# Reading a minibinder's interface with a FinO-like protein

A phenylalanine, set between an arginine and a patch of aliphatic side chains, marks this site on the fertility inhibition FinO-like protein from Cyanobacteriota. A 78-residue minibinder lays a helix across it and pairs a strand with a nearby target strand. Nothing here was made or tested: structures and binding effects alike are computed.

Target: MQAKSEITLKFSGELPTATPAANKKVEVSLTDQNGIVFTALINAKSWRKAETNTSEFGDWAGAISGKLGQRTDNGFEVVDAGIQIFQKKAKESKPEEGTAVAEAGAAS

Starting binder: SDEDEAEVDIIILIIVIEYIIRALKRRDGKAVEALARAFNKLMKRMKSNMTVTLTNLTPEQYEINIDFFEYLLEKLKQ

Predicted starting complex, target first:
Amino acid sequence: MQAKSEITLKFSGELPTATPAANKKVEVSLTDQNGIVFTALINAKSWRKAETNTSEFGDWAGAISGKLGQRTDNGFEVVDAGIQIFQKKAKESKPEEGTAVAEAGAAS
Amino acid sequence: SDEDEAEVDIIILIIVIEYIIRALKRRDGKAVEALARAFNKLMKRMKSNMTVTLTNLTPEQYEINIDFFEYLLEKLKQ
Repeated sequence: MQAKSEITLKFSGELPTATPAANKKVEVSLTDQNGIVFTALINAKSWRKAETNTSEFGDWAGAISGKLGQRTDNGFEVVDAGIQIFQKKAKESKPEEGTAVAEAGAAS
Repeated sequence: SDEDEAEVDIIILIIVIEYIIRALKRRDGKAVEALARAFNKLMKRMKSNMTVTLTNLTPEQYEINIDFFEYLLEKLKQ
């Protein structure tokens, strides 16, 4: 039996704000649409890998996952947190009525 | 309209969160798990970036999640 009290926070477009922290970690902050600030400590090595992946993958999505932790002034901590960046596969576009200009679907 | 749908979704979300808080306070783990799934589906429909997984919670995790969902409820009522 596995106990789970996990929260996952998704993001795209740009990486969340990160600042240096102790113990080879970075402090990463995400604000949701309700103004709740989620703060996580991420391994600096994992953060650098995420930065590299966002540069290399083009169209990407990311997630920070961990255990919901203690309340802070403006939100909550996310403990034992990790980050993952994954490449989004371009959804197959339906060809519109054969217009060559519509082949500008070079956008993924 | 999109604005009307968003208002209805927020009302429904508030109700779901209230049910989650009640289930957490009574330590009803099966209800919490099912309501968390409903919460996640609603949040996805609202294009939120947040999901939660709540199974076999410890006593400490019950308290943390009560605090979290009460905080979220306060933010939604602003």

Each round makes swaps in the parent, the best binder so far.

## Round 1: N49Q

Binder loop residue Asn49 hydrogen-bonds with target Lys10. Should N49Q be considered a downgrade?

Prediction: No, an upgrade, and it carries forward. Gln49 keeps those bonds and reaches target Asp32 and the Gln33 backbone, probably through its extra length.

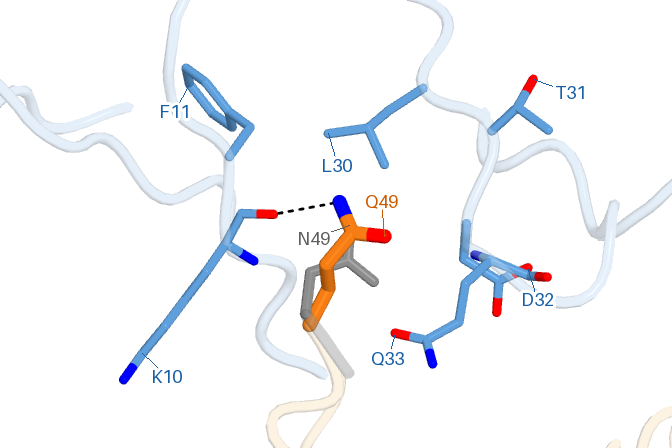
N49Q near target Lys10, Asp32 and Gln33, with the old side chain gray, the new orange and target residues blue. Only one of the repeated predictions is pictured each time, with dashes for its possible hydrogen bonds; some don't hold up in repeat predictions, and the text doesn't count them.

## Round 2: I64Q

Ile64, on the binder's third helix, rests against target Leu68. What verdict would you give I64Q?

Prediction: Strongly unfavourable. Glutamine only grazes that leucine, and its polar amide likely suits the greasy surface poorly.

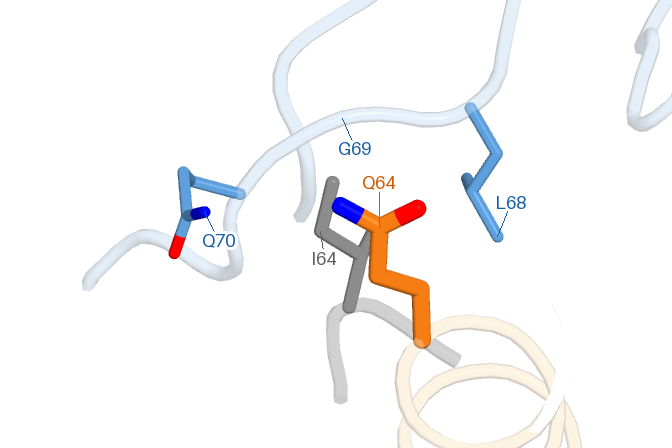
I64Q beside target Leu68, Gly69 and Gln70.

## Round 3: L57Q, K75T

Binder loop residue Leu57 meets target Ser5, and helical Lys75 meets target Ile36. Do these swaps enhance binding?

Prediction: No, they greatly reduce it. Gln57 hardly reaches Ser5, and Thr75 meets target Asn34 instead. Lost nonpolar contact at either position could be responsible.

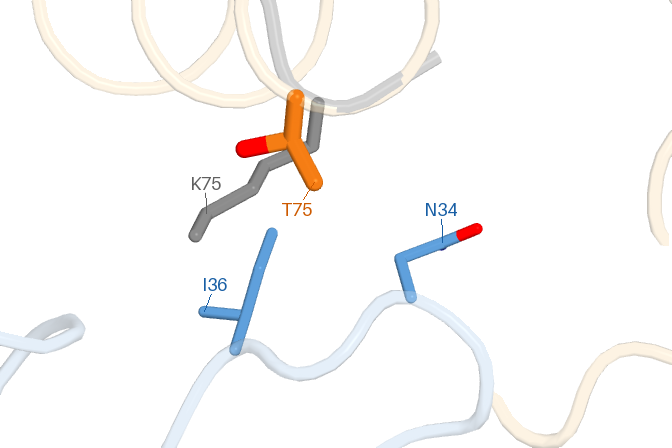
K75T beside target Asn34 and Ile36.

## Round 4: M50I, T53K, T55S

On the binder's strand, Met50 touches target Ile7, Leu9 and Phe38, while Thr53 and Thr55 pair with target Glu6 and Lys4. Is this trio a downgrade?

Prediction: No, an upgrade, and all three join the parent. Ile50 keeps Ile7 and Phe38, and backbone pairing survives, although Lys53 nears the like-charged Lys4. Isoleucine's preference for strands may help, but no swap is isolated.

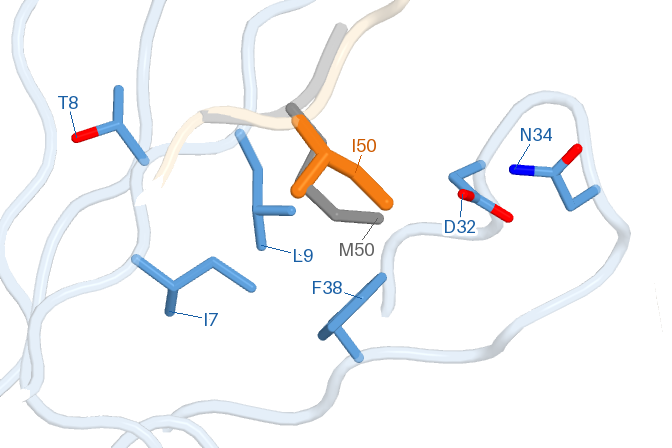
M50I among target Ile7, Leu9 and Phe38.

## Round 5: L54V, Y71H

Binder strand residue Leu54 brushes target Lys4 and Ser5. Helical Tyr71 covers target Ile36, Arg71, Asn74 and Phe76, hydrogen-bonding to Asn74's backbone. What is your verdict on the pair?

Prediction: Unfavourable; binding goes down. Val54 stays peripheral, while His71 bonds to Arg71 but loses Asn74, possibly a poor trade.

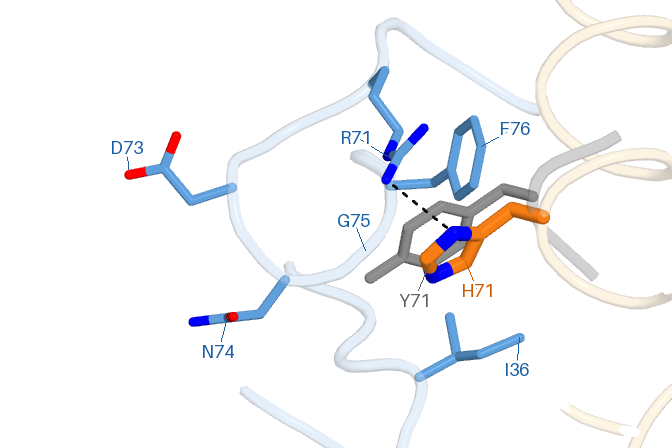
Y71H among target Ile36, Arg71, Asn74 and Phe76.

## Round 6: I50F, V52L, L57A

The binder's Ile50 contacts target Ile7 and Phe38, its Val52 skims target Glu6 and Ile7, and its Leu57 meets target Ser5. Does this variant enhance binding?

Prediction: No, binding falls sharply. Phe50 adds target Asp32, and Leu52 presses on target Ile7 and Leu68, but Ala57 loses contact and binder Gln49 loosens. Added bulk may displace the strand.

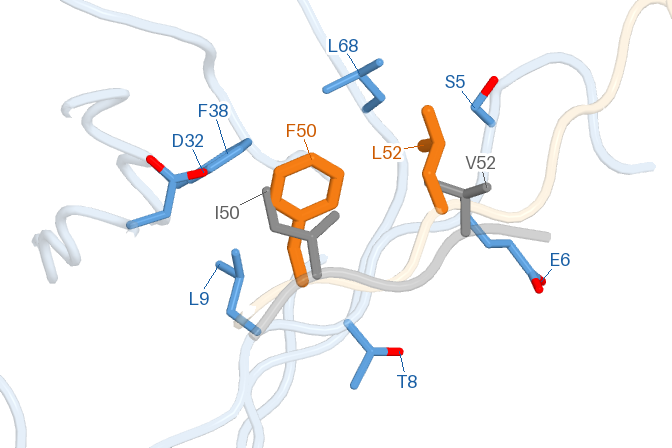
I50F and V52L near target Asp32, Phe38 and Leu68.

## Round 7: Q61D, I64Q, D67N

Binder helix residues Gln61, Ile64 and Asp67 touch target Ser5, Leu68 and Phe76, respectively. Is this combination a downgrade?

Prediction: Yes, a large one. Asp61 gains a salt bridge to target Lys67 and Asn67 keeps Phe76, but Gln64 leaves Leu68 for target Gly69. Given round 2, I64Q may suffice to explain the loss.

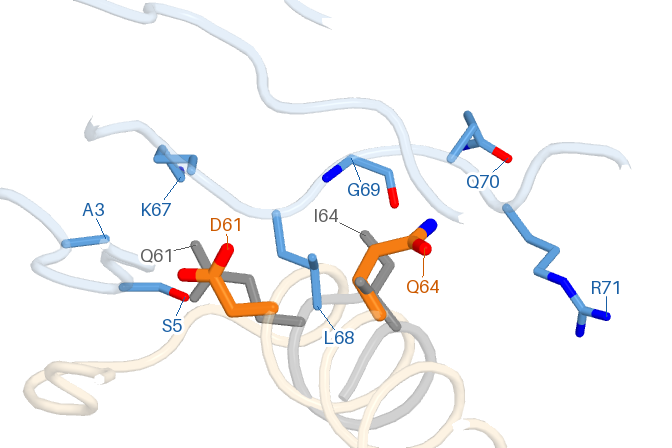
I64Q and Q61D near target Ser5, Lys67, Leu68 and Gly69.

## Round 8: A6M, S48G

Ala6, in the binder's first helix, has no lasting target contact, and loop residue Ser48 grazes target Gln33. How would you judge these swaps?

Prediction: Favourable; binding goes up, and both carry forward. Met6 remains off the interface, and Gly48 merely brushes target Lys10 and Gln33, so contacts do not explain the gain.

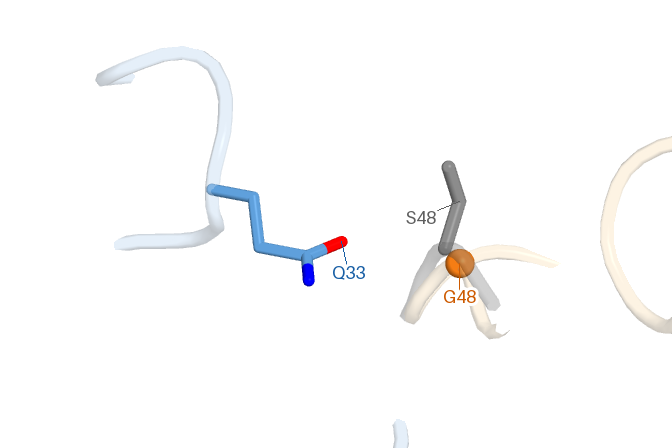
S48G beside target Gln33.

## Round 9: L54H

In this parent, binder Leu54 lies against target Ser5. Does L54H enhance binding?

Prediction: No, it greatly reduces it. His54 keeps the contact and adds a hydrogen bond to Ser5, leaving the loss unexplained by contacts.

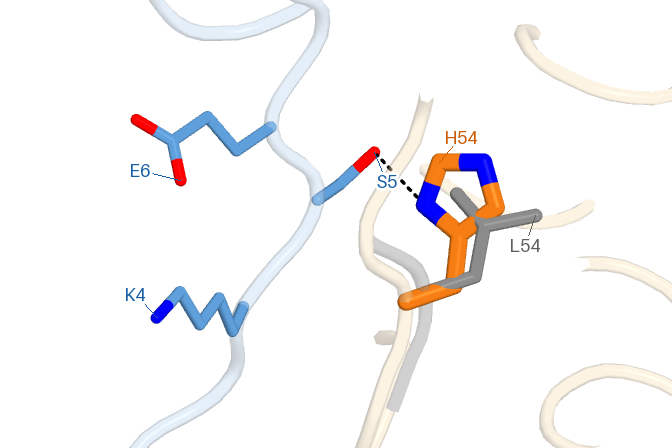
L54H beside target Lys4, Ser5 and Glu6.

## Round 10: K47R, L54V, F68Y

Binder loop residue Lys47 skims target Gln33, Leu54 meets target Ser5, and helical Phe68 nestles among target Ile7, Phe38, Leu68 and Phe76. Should this variant count as a downgrade?

Prediction: Yes, a downgrade. Arg47 changes little, Val54 eases away from Ser5, and Tyr68 keeps the same neighbours. The shorter valine or a hydroxyl in an oily pocket could be the cost.

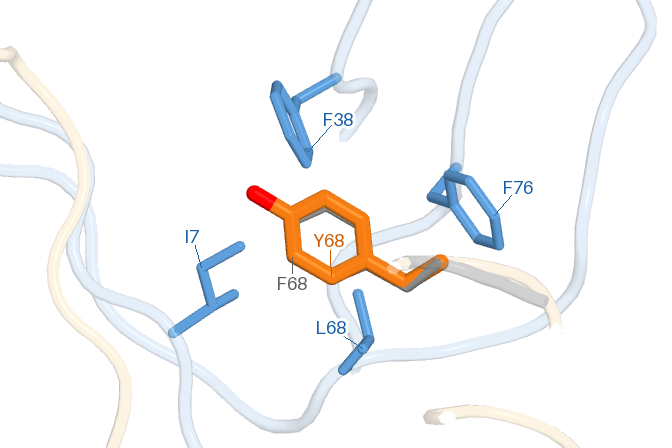
F68Y among target Ile7, Phe38, Leu68 and Phe76.

## Round 11: K47Y, K53Q

Binder Lys47 grazes target Gln33, while Lys53 lies against target Lys4 and pairs with target Glu6. What verdict do these swaps earn?

Prediction: Neutral; binding is about flat, and the parent stays. Tyr47 remains marginal, and Gln53 keeps its contacts without the charge, suggesting that the repulsion costs little.

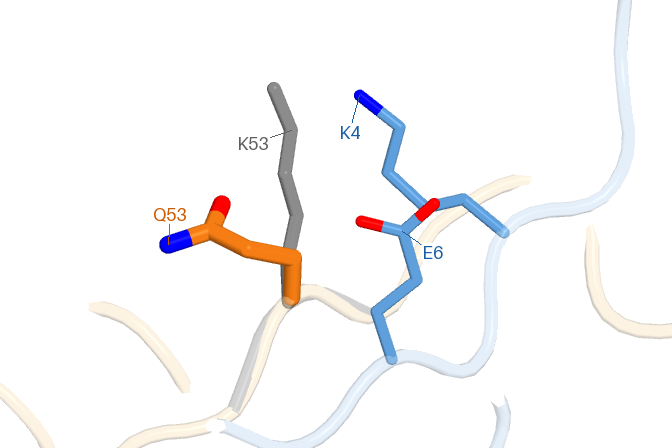
K53Q beside target Lys4 and Glu6.

## Round 12: I50V, L54M

The binder's Ile50 sits against target Ile7 and Phe38, and its Leu54 against target Ser5. Does this pair strengthen binding?

Prediction: No, it weakens it. Val50 keeps both partners and adds target Asp32, but Met54 loses Ser5, and hydrogen bonds to target Gln2 and Gln70 disappear. The strand may sit less snugly.

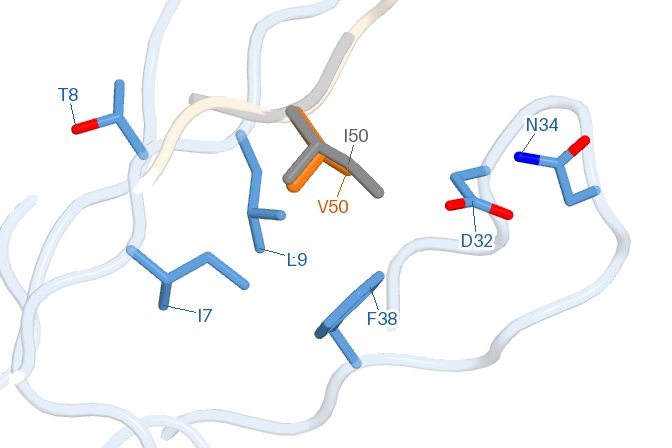
I50V among target Ile7, Asp32 and Phe38.

## Round 13: Y71W

Binder Tyr71 spans target Ile36, Arg71 and Phe76 and bonds to the backbone of target Asn74. Is Y71W a downgrade?

Prediction: Yes, a large one. Trp71 loses Ile36 and the hydrogen bond. Histidine also lacks that bond, so tyrosine's shape and hydroxyl seem especially well matched.

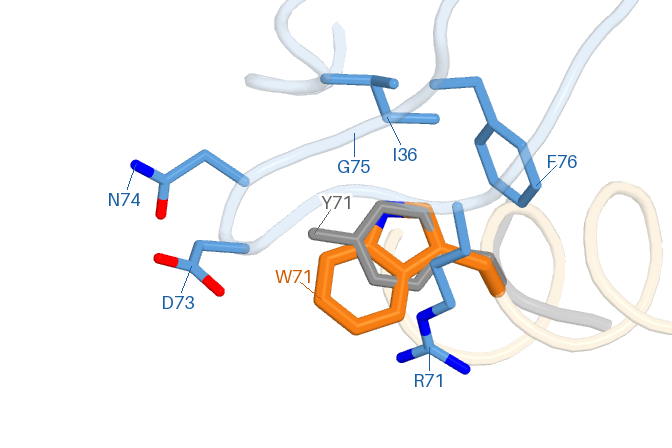
Y71W among target Ile36, Arg71, Asn74 and Phe76.

## Round 14: N65K, D67L, K75T

On the binder's helix, Asn65 bonds to target Ser5, Asp67 forms a salt bridge with target Arg71, and Lys75 touches target Ile36. What verdict would you give this trio?

Prediction: Strongly unfavourable. Lys65 bonds to the backbone of target Glu6 instead, Leu67 loses the bridge, and Thr75 scarcely reaches Ile36. Binder Ser55 also unpairs from target Lys4, suggesting a shifted interface.

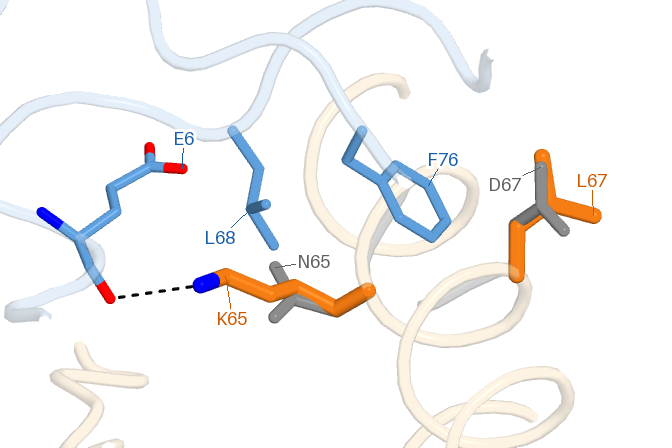
N65K and D67L near target Glu6, Leu68 and Phe76, with the old binder overlaid on the new pose.

## Round 15: Q49H

Binder Gln49 hydrogen-bonds to the backbones of target Lys10 and Gln33. Does Q49H enhance binding?

Prediction: No, it reduces it. His49 retains backbone pairing and packing with Lys10 but loses the other bonds. A rigid ring probably cannot bridge as the flexible amide does.

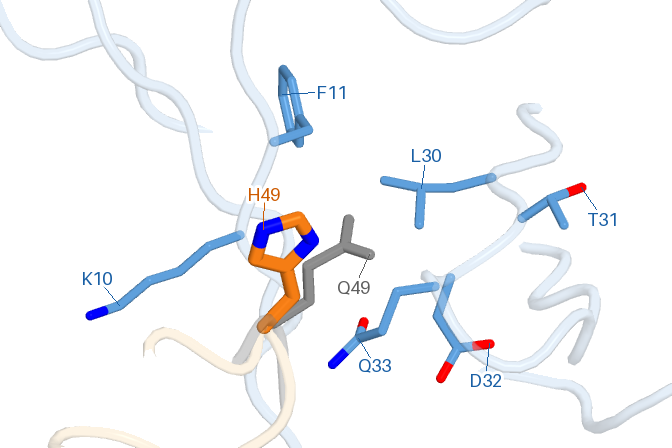
Q49H near target Lys10, Asp32 and Gln33.

## Round 16: T58F

Binder loop residue Thr58 lightly touches target Ala3. Should T58F be considered a downgrade?

Prediction: Yes, a large one. Phe58 finds no stable target partner, and contacts elsewhere with target Gln2, Ser5 and Gln70 lapse. Threonine may help shape the turn into the helix.

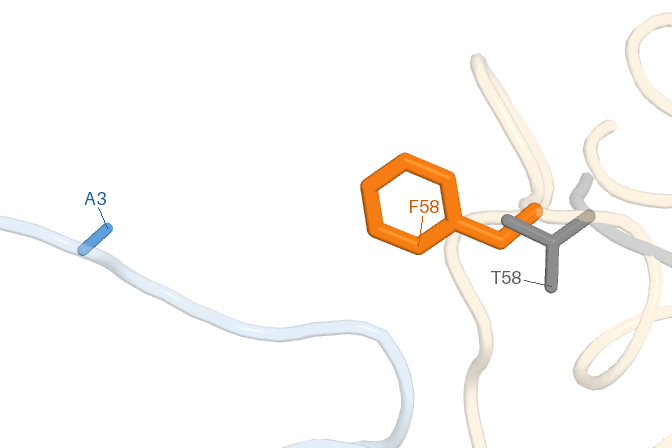
T58F beside target Ala3.

## Round 17: K53D, Q61M

Binder Lys53 sits by the positive target Lys4, and binder Gln61 meets target Ser5. What is your verdict on these swaps?

Prediction: Strongly unfavourable, although Asp53 forms a salt bridge with Lys4 and Met61 adds target Ala3. Losses elsewhere may outweigh these gains: binder Leu54 leaves Ser5, and binder Glu60 drops its bond to target Gln70.

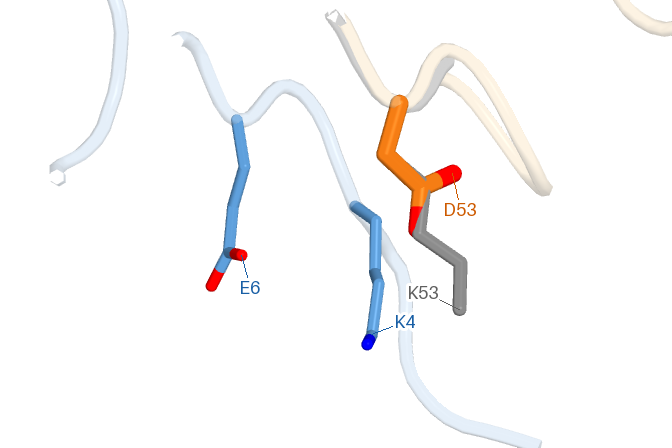
K53D beside target Lys4 and Glu6.

## The resulting binder

The best design comes from round 8. It carries A6M, S48G, N49Q, M50I, T53K and T55S, and is predicted to be far better than the start, with a confidently modelled interface.

Final binder: SDEDEMEVDIIILIIVIEYIIRALKRRDGKAVEALARAFNKLMKRMKGQITVKLSNLTPEQYEINIDFFEYLLEKLKQ

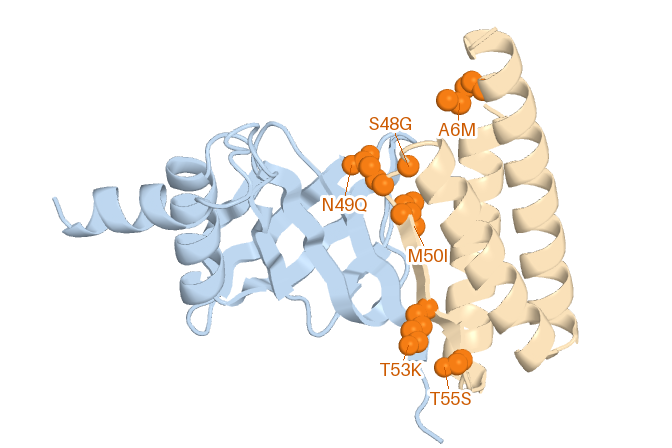
The final complex, with the target pale blue, the binder pale orange and side chains that differ from the start as orange spheres.

## What this target wants

The predictions favour a binder whose backbone at positions 49, 51, 53 and 55 pairs with target Lys10, Thr8, Glu6 and Lys4. Along that stretch they prefer glutamine at 49 to reach target Gln33, and leucine at 54. Isoleucine at 50 and glycine at 48 belong to improved designs, though neither is tried alone.

On the binder's helix, they favour nonpolar Ile64 against target Leu68, and Tyr71 bonded to target Asn74. The best model also keeps Phe68 in the hydrophobic pocket and Asp67 beside target Arg71, although the evidence for these comes from combined swaps.

The predictions argue against glutamine at binder position 64, histidine at 49 or 54, tryptophan at 71 and phenylalanine in place of Thr58. They also caution that a new salt bridge or hydrogen bond does not by itself make a better design.